The starting design is a 93-residue minibinder that lays three helices against an archaeal protein annotated as Sjogrens syndrome scleroderma autoantigen 1.

Starting binder: NAEEEVLAIDVMEEEFLIEFLELVEELREIGSGRAEETARILQKHESQLLEFFRSMKRKARQGEPVSLKQVKQKAEPYMAVFKYLVEEVKKNQ

Target: MREENIRKMSNALLSGATMLAESCPKCNAPLFRFPDGSIKCVACGWVPEGKTEKERNLGKGKGDYPLIYNSLRDLSYKSILKAIEVAQKSDDINLALQLIDRSLSILLKLKELGEL

Structure prediction before any mutation:
């Protein structure tokens, strides 16, 4: 991704915009929703025709990190259990072992941070 | 098979979230007002990112075509922009 476009996207975020999962149909860069509700591509200037997009409920974006820690903890435990279950049914366990390894790395990191 | 695709997406999600956590922790260590505001910017995207990966896993379980390359390409702009924001905070130390 071009550095100029990264700067434009970063400036949008600093102005209060939210990066969307949808991509610009013209240049494939992510779309942004601005605080006034407008949606546009900051890379090429494309704007959706006549369509308003409802803002997701992001009113809980205030101020702390506990959501990421809780999310990672829950994901890691569920992933380990899922990976074990899949490995018991499978001849090739490489992905299951990768998932267990990643999940254990997350748990160790959380313990190091005092968040486990 | 569908279960293997879902596990591959799980690995990608966890790799992304580890990097995301590391960026948030770098900002927490800096602790400046700019670092805190940057952390809020990253944090407000957490739910959307989790839902994106959940949606991709749901499609894979349903047998819909899901390209791991496309999943990675959709997530990449978030990480690139987030890393840029964090580096800008670090430069202004």
């Amino acid at each position: 991704m071009r550095e100029e476009n990264i700067r434009k996207m970063s400036n949008a975020l600093l102005s209060g915009a939210t990066m969307l999962a949808e991509s610009c149909p013209k240049c494939n860069a992510p779309l942004f929703r601005f605080p006034d509700g407008s949606i546009k591509c900051v890379a090429c200037g494309w704007v959706p025709e006549g369509k308003t997009e409802k803002e997701r409920n992001l009113g809980k974006g205030k101020g702390d990190y506990p959501l990421i820690y809780n999310s990672l903890r829950d994901l890691s435990y569920k992933s380990i259990l899922k990976a074990i279950e899949v490995a018991q049914k499978s001849d090739d366990i490489n992905l299951a072992l990768q998932l267990i390894d990643r999940s254990l790395s997350i748990l160790l990191k959380l313990k190091e941070l005092g968040e486990l | 098979n569908a279960e293997e695709e879902v596990l591959a997406i799980d690995v990608m999600e966890e790799e992304f979230l580890i990097e995301f956590l590391e960026l948030v922790e770098e900002l927490r260590e800096i602790g400046s007002g700019r670092a805190e505001e940057t952390a809020r910017i990253l944090q407000k995207h957490e739910s959307q990112l989790l839902e994106f990966f959940r949606s991709m896993k749901r499609k894979a379980r349903q047998g819909e075509p899901v390209s791991l390359k496309q999943v990675k390409q959709k997530a990449e702009p978030y990480m690139a922009v987030f890393k840029y924001l964090v580096e800008e905070v670090k430069k202004n130390q």

Binder helix 1 runs along a helical face of the target that includes L72, L75, L99 and I106. Helices 2 and 3 meet the target's N-terminal helix and the loop around M19. All structures and outcomes here are computed, and none is measured. Each mutant is built from the best binder so far, called the reference.

## Alanine at 77

Compared with the reference, the binder carrying P to A at position 77 loses predicted affinity. This helix 3 proline rests against target M1 and P30, whereas alanine only grazes M1. The ring probably supplies packing that a methyl group cannot.

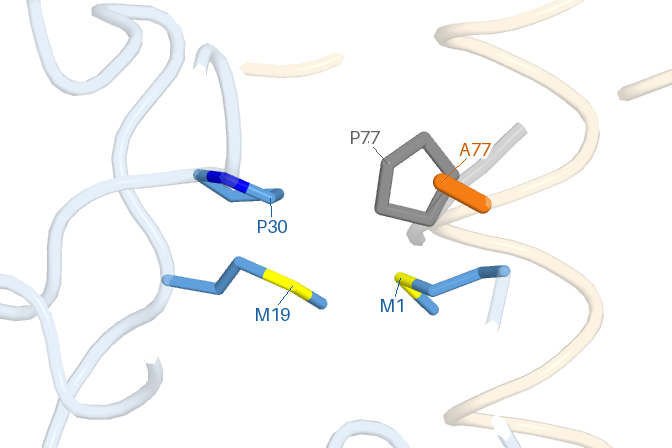
P (gray) to A (orange) at binder position 77, with target M1, M19 and P30 in blue. Only one of the repeated predictions is pictured each time, with dashes for its possible hydrogen bonds; a bond that most other predictions lack is treated as absent in the text.

## Isoleucine at 48

For Q to I at position 48, predicted binding is up. On helix 2, glutamine touches target L20 and hydrogen-bonds to the A21 backbone. Isoleucine gives up that bond but lies against M19, L20 and A21, perhaps fitting the loop more snugly. This mutant becomes the reference.

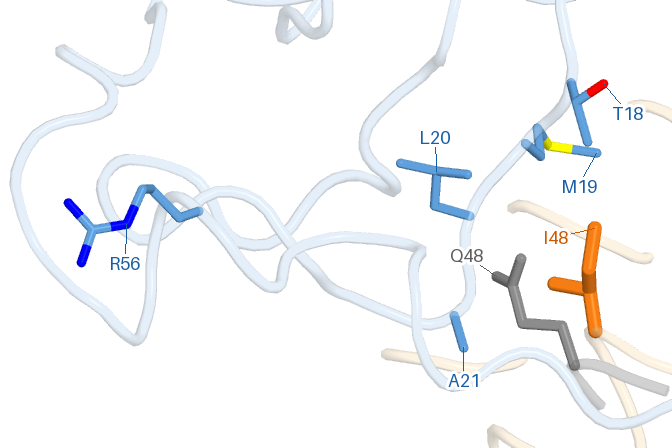
Q to I at position 48, with target M19, L20 and A21.

## Phenylalanine at 49

With L to F at position 49, the binder is expected to bind far worse. The helix 2 leucine has no lasting target contact, while phenylalanine reaches target I68. Binder E3 and L7 lose touch with target V86, so the bulkier ring may disturb how the helices sit.

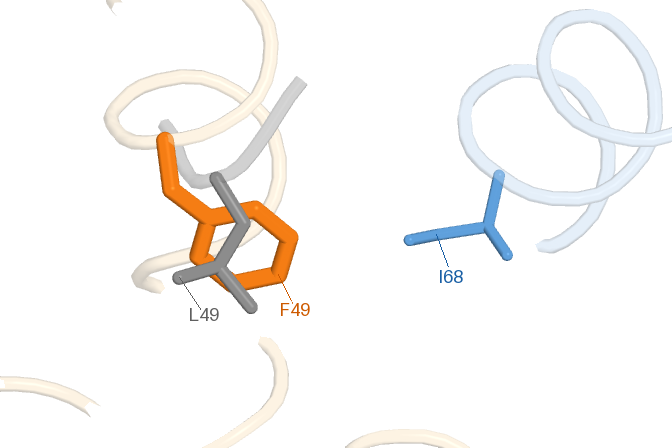
L to F at position 49, with target I68.

## Leucine at 11

The mutant with V to L at position 11 is predicted to be the weaker binder. Valine on helix 1 nestles against target Q98 and L99. Leucine contacts R102 instead, suggesting that the longer side chain does not fit the same space.

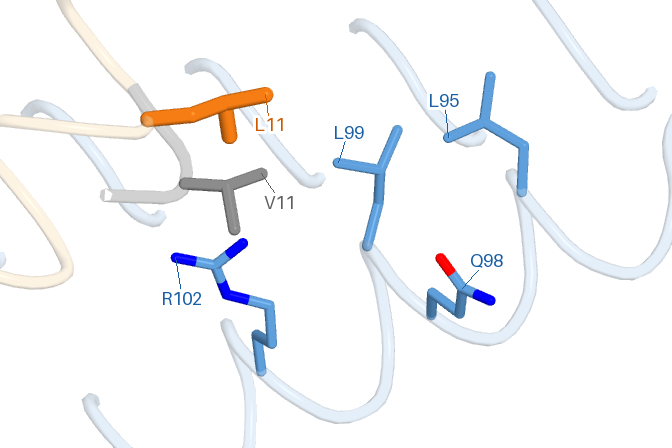
V to L at position 11, with target Q98, L99 and R102.

## Glutamate at 44

Computed affinity is maintained after K to E at position 44. The helix 2 lysine touches and hydrogen-bonds to target T18, while glutamate leans on target Y65. The exchange appears roughly even, and the reference keeps lysine.

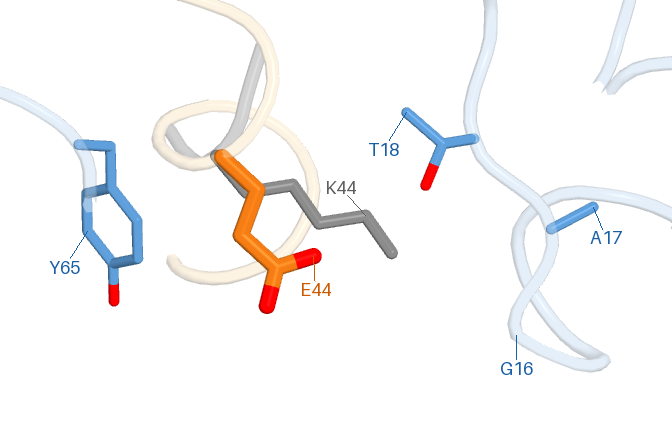
K to E at position 44, with target T18 and Y65.

## Tyrosine at 15

Against the reference, E to Y at position 15 brings a large loss of predicted affinity. Glutamate on helix 1 forms a salt bridge with target R102, which neutral tyrosine cannot do. The ring meets target S79 instead, and the binder shifts. Both charge and bulk may contribute.

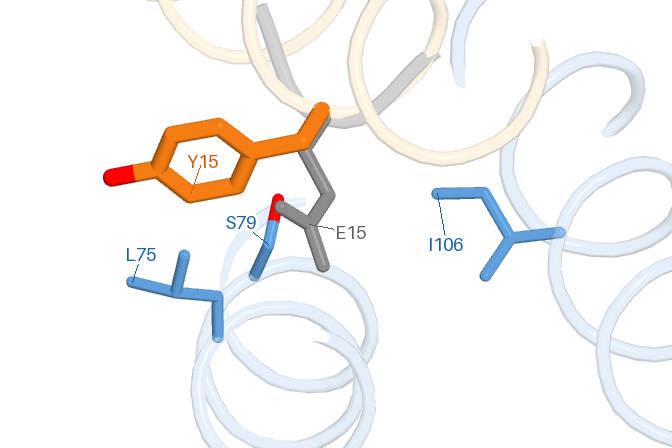
E to Y at position 15, the old binder overlaid on the new pose, with target L75, S79 and I106.

## Tryptophan at 77

The prediction for P to W at position 77 is that binding goes down. Tryptophan keeps target M1 and P30 and adds N5, M9 and A29, but the binder moves and helix 1 loses target V86. Making room for the ring seems to cost more than its contacts repay.

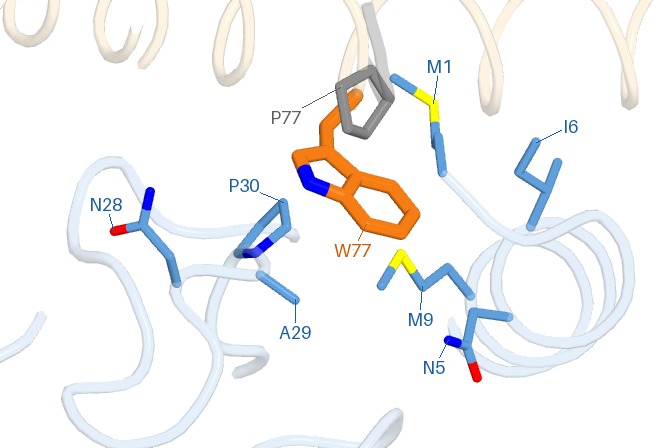
P to W at position 77, with target M1, N5, M9, A29 and P30.

## Arginine at 7

As for L to R at position 7, the modelled binder ends up binding worse. Leucine on helix 1 sits among target K82, V86, L95, A96 and L99. Arginine finds no stable partner, and the binder changes position. A mostly hydrophobic patch edged by lysine is probably a poor home for positive charge.

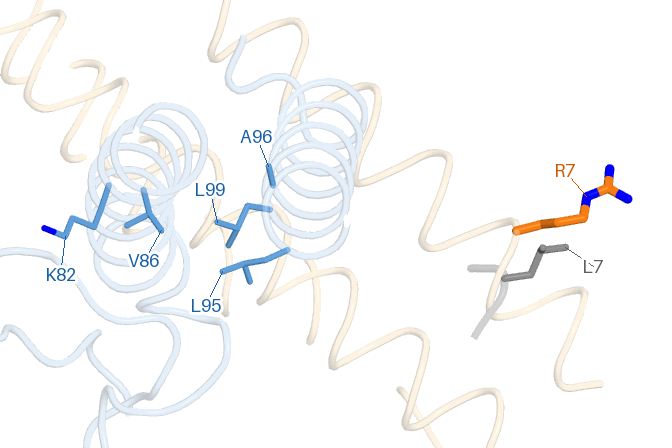
L to R at position 7, with target K82, V86, L95, A96 and L99.

## Alanine at 47

The mutant with S to A at position 47 is predicted to be neither stronger nor weaker. Serine on helix 2 touches target G63, and alanine just brushes D64 and P66. The hydroxyl seems to add little beside this loop. The reference stays unchanged.

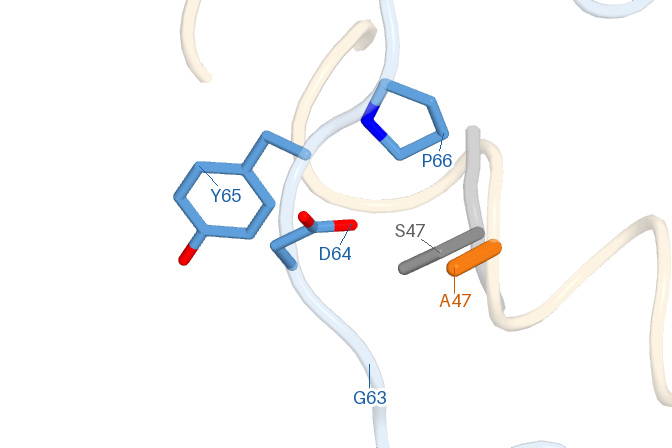
S to A at position 47, with target G63, D64 and P66.

## Leucine at 8

Predicted affinity falls sharply after A to L at position 8. Alanine on helix 1 tucks against target L95, while leucine, though larger, holds no consistent contact. A small side chain may be what lets the helices approach closely.

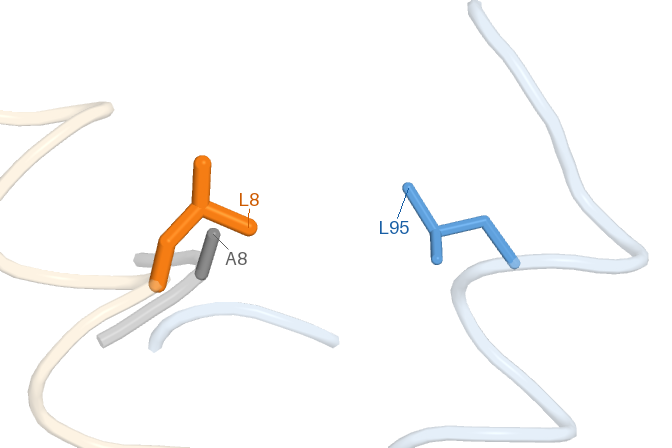
A to L at position 8, with target L95.

## Alanine at 21

Relative to the reference, L to A at position 21 causes a large loss of computed affinity. Leucine on helix 1 spans target Y69, L72 and K109, but alanine reaches only Y69. The shorter side chain likely leaves a gap in the hydrophobic packing.

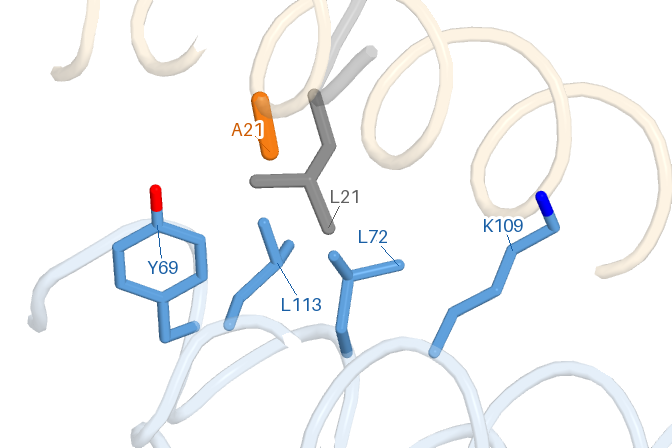
L to A at position 21, with target Y69, L72 and K109.

## Asparagine at 10

For D to N at position 10, predicted binding is flat. This helix 1 residue swaps a salt bridge with target K82 for a hydrogen bond to S79, and still touches L99. Its charge appears dispensable, though the mutation is not kept.

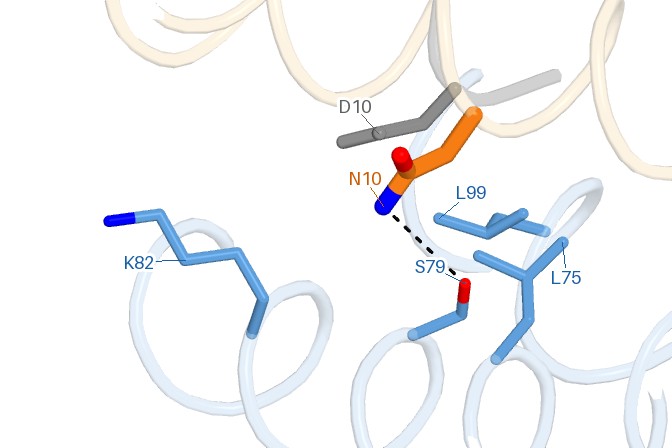
D to N at position 10, with target S79, K82 and L99.

## Arginine at 14

With E to R at position 14, the binder is expected to bind far worse. Glutamate on helix 1 hydrogen-bonds to target S79 and S103, including the S103 backbone. Arginine still reaches the serines, but loses the backbone bond and contact with target L99. Its length and opposite charge probably suit this site poorly.

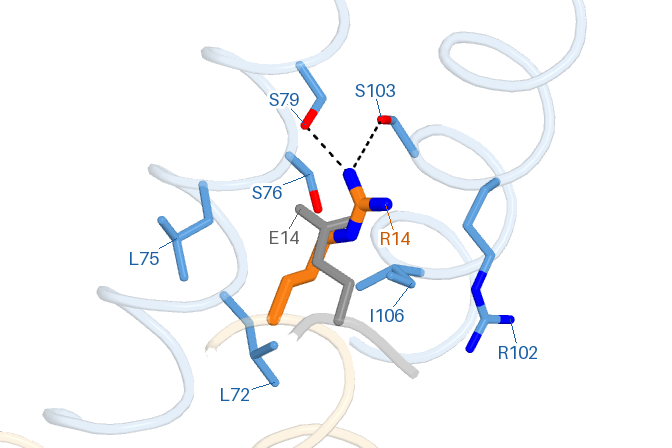
E to R at position 14, with target S79, S103 and I106.

## Glutamate at 48

The mutant with I to E at position 48 is predicted to bind about as well as the reference. Packing along target M19, L20 and A21 gives way to a hydrogen bond with the A21 backbone, so a hydrophobic residue seems optional. Glutamine makes that bond too, and the contacts do not explain why it fares worse. Isoleucine stays.

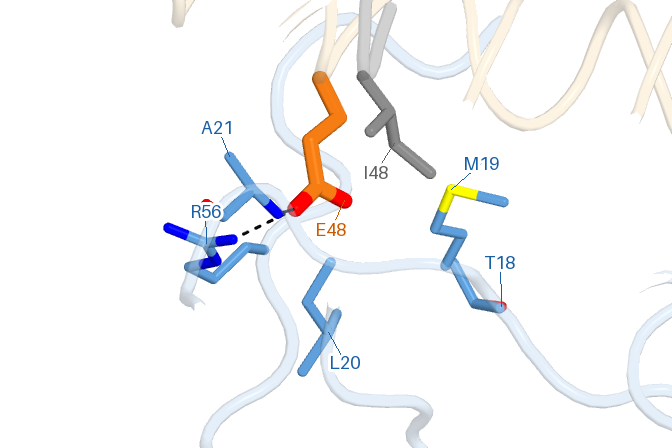
I to E at position 48, with target M19, L20 and A21.

## Arginine at 78

Computed affinity increases after Y to R at position 78. Like tyrosine, arginine on helix 3 lies against target M19 and P30 and hydrogen-bonds to the L20 backbone. It adds bonds to S23 and the backbone of A21 and E22. Its flexible, donor-rich side chain plausibly suits the loop's exposed oxygens. This mutant, which retains I48, becomes the reference.

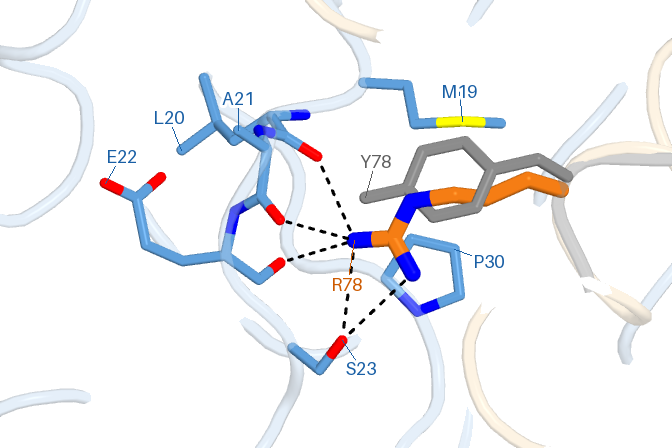
Y to R at position 78, with target M19 through S23 and P30.

## Phenylalanine at 85

Compared with the new reference, L to F at position 85 leaves predicted affinity about the same. Both side chains reach from helix 3 to target L13 and L14, though phenylalanine loses S10. This patch seems to accept either hydrophobic shape, and leucine stays.

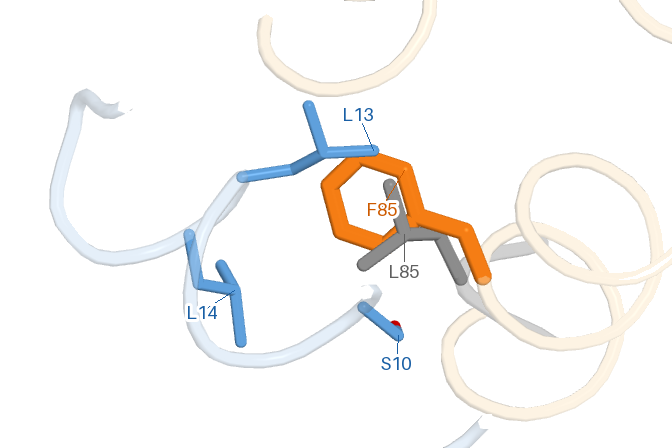
L to F at position 85, with target S10, L13 and L14.

## Tryptophan at 15

For E to W at position 15, predicted binding is down. In this reference, glutamate rests against target R102 without a salt bridge, and tryptophan hardly reaches it. Taken with the tyrosine mutant, this suggests that large aromatics fit poorly here.

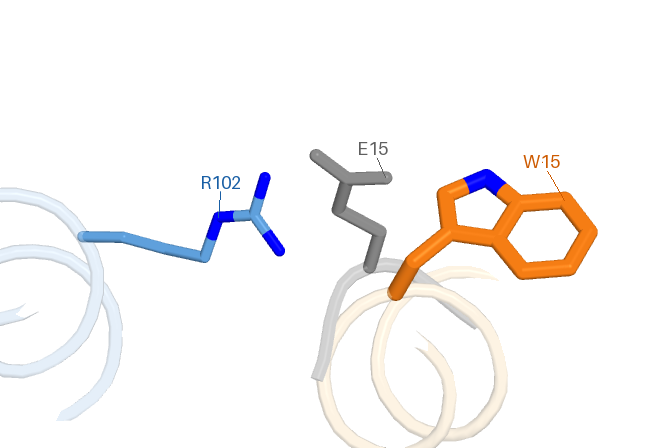
E to W at position 15, with target R102.

## Glutamate at 44, revisited

As for K to E at position 44, the modelled binder now ends up binding worse. Glutamate loses target T18 and this time finds no replacement. The binder shifts, and its L7 leaves target L95, A96 and L99. A mutation tolerated alongside binder Y78 thus appears costly alongside R78.

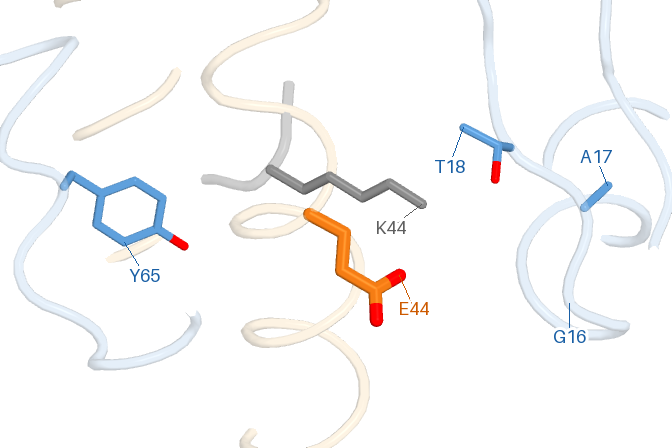
K to E at position 44, with target G16, A17, T18 and Y65.

## Glutamine at 14

The mutant with E to Q at position 14 is predicted to be the weaker binder. Glutamine keeps hydrogen bonds to target S79 and S103 but, like arginine, loses the S103 backbone bond and L99 contact. Since size hardly changes, the carboxylate itself probably matters.

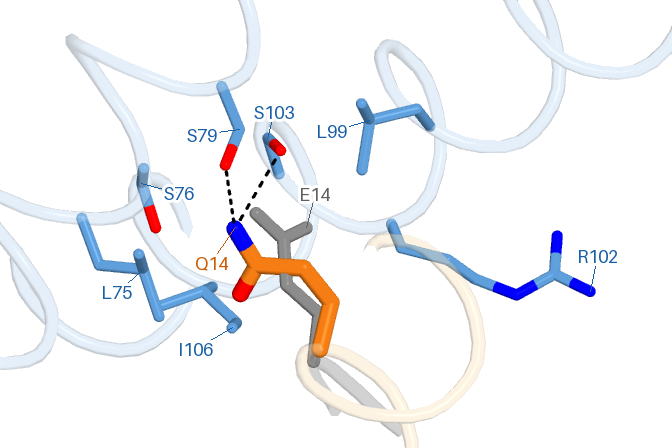
E to Q at position 14, with target S79, L99 and S103.

## What the predictions favor

The best design overall carries Q to I at position 48 and Y to R at position 78, and is predicted to bind better than the starting design.

Final binder: NAEEEVLAIDVMEEEFLIEFLELVEELREIGSGRAEETARILQKHESILLEFFRSMKRKARQGEPVSLKQVKQKAEPRMAVFKYLVEEVKKNQ

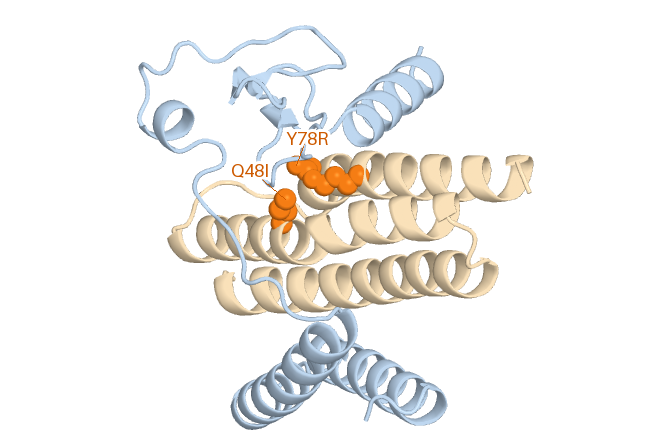
The final complex, with the target pale blue, the binder pale orange and binder I48 and R78 as orange spheres.

On binder helix 1, the predictions favor closely sized hydrophobic side chains: leucine at 7 and 21, alanine at 8 and valine at 11. They also favor glutamate at 14, facing target S79 and S103, and at 15, beside target R102.

Around the target's M19 loop, they favor a binder with proline at 77, arginine at 78 to bond with the loop backbone and, alongside that arginine, lysine at 44. Isoleucine suits position 48, although glutamate does about as well where tested. Binder positions 10, 47 and 85 tolerate the conservative mutations tried.

The changes to avoid, by these predictions, are arginine at 7, extra bulk at 8, 11 or 49, large aromatics at 15 or 77, trimming 21 or 77 to alanine, and removing the carboxylate at 14.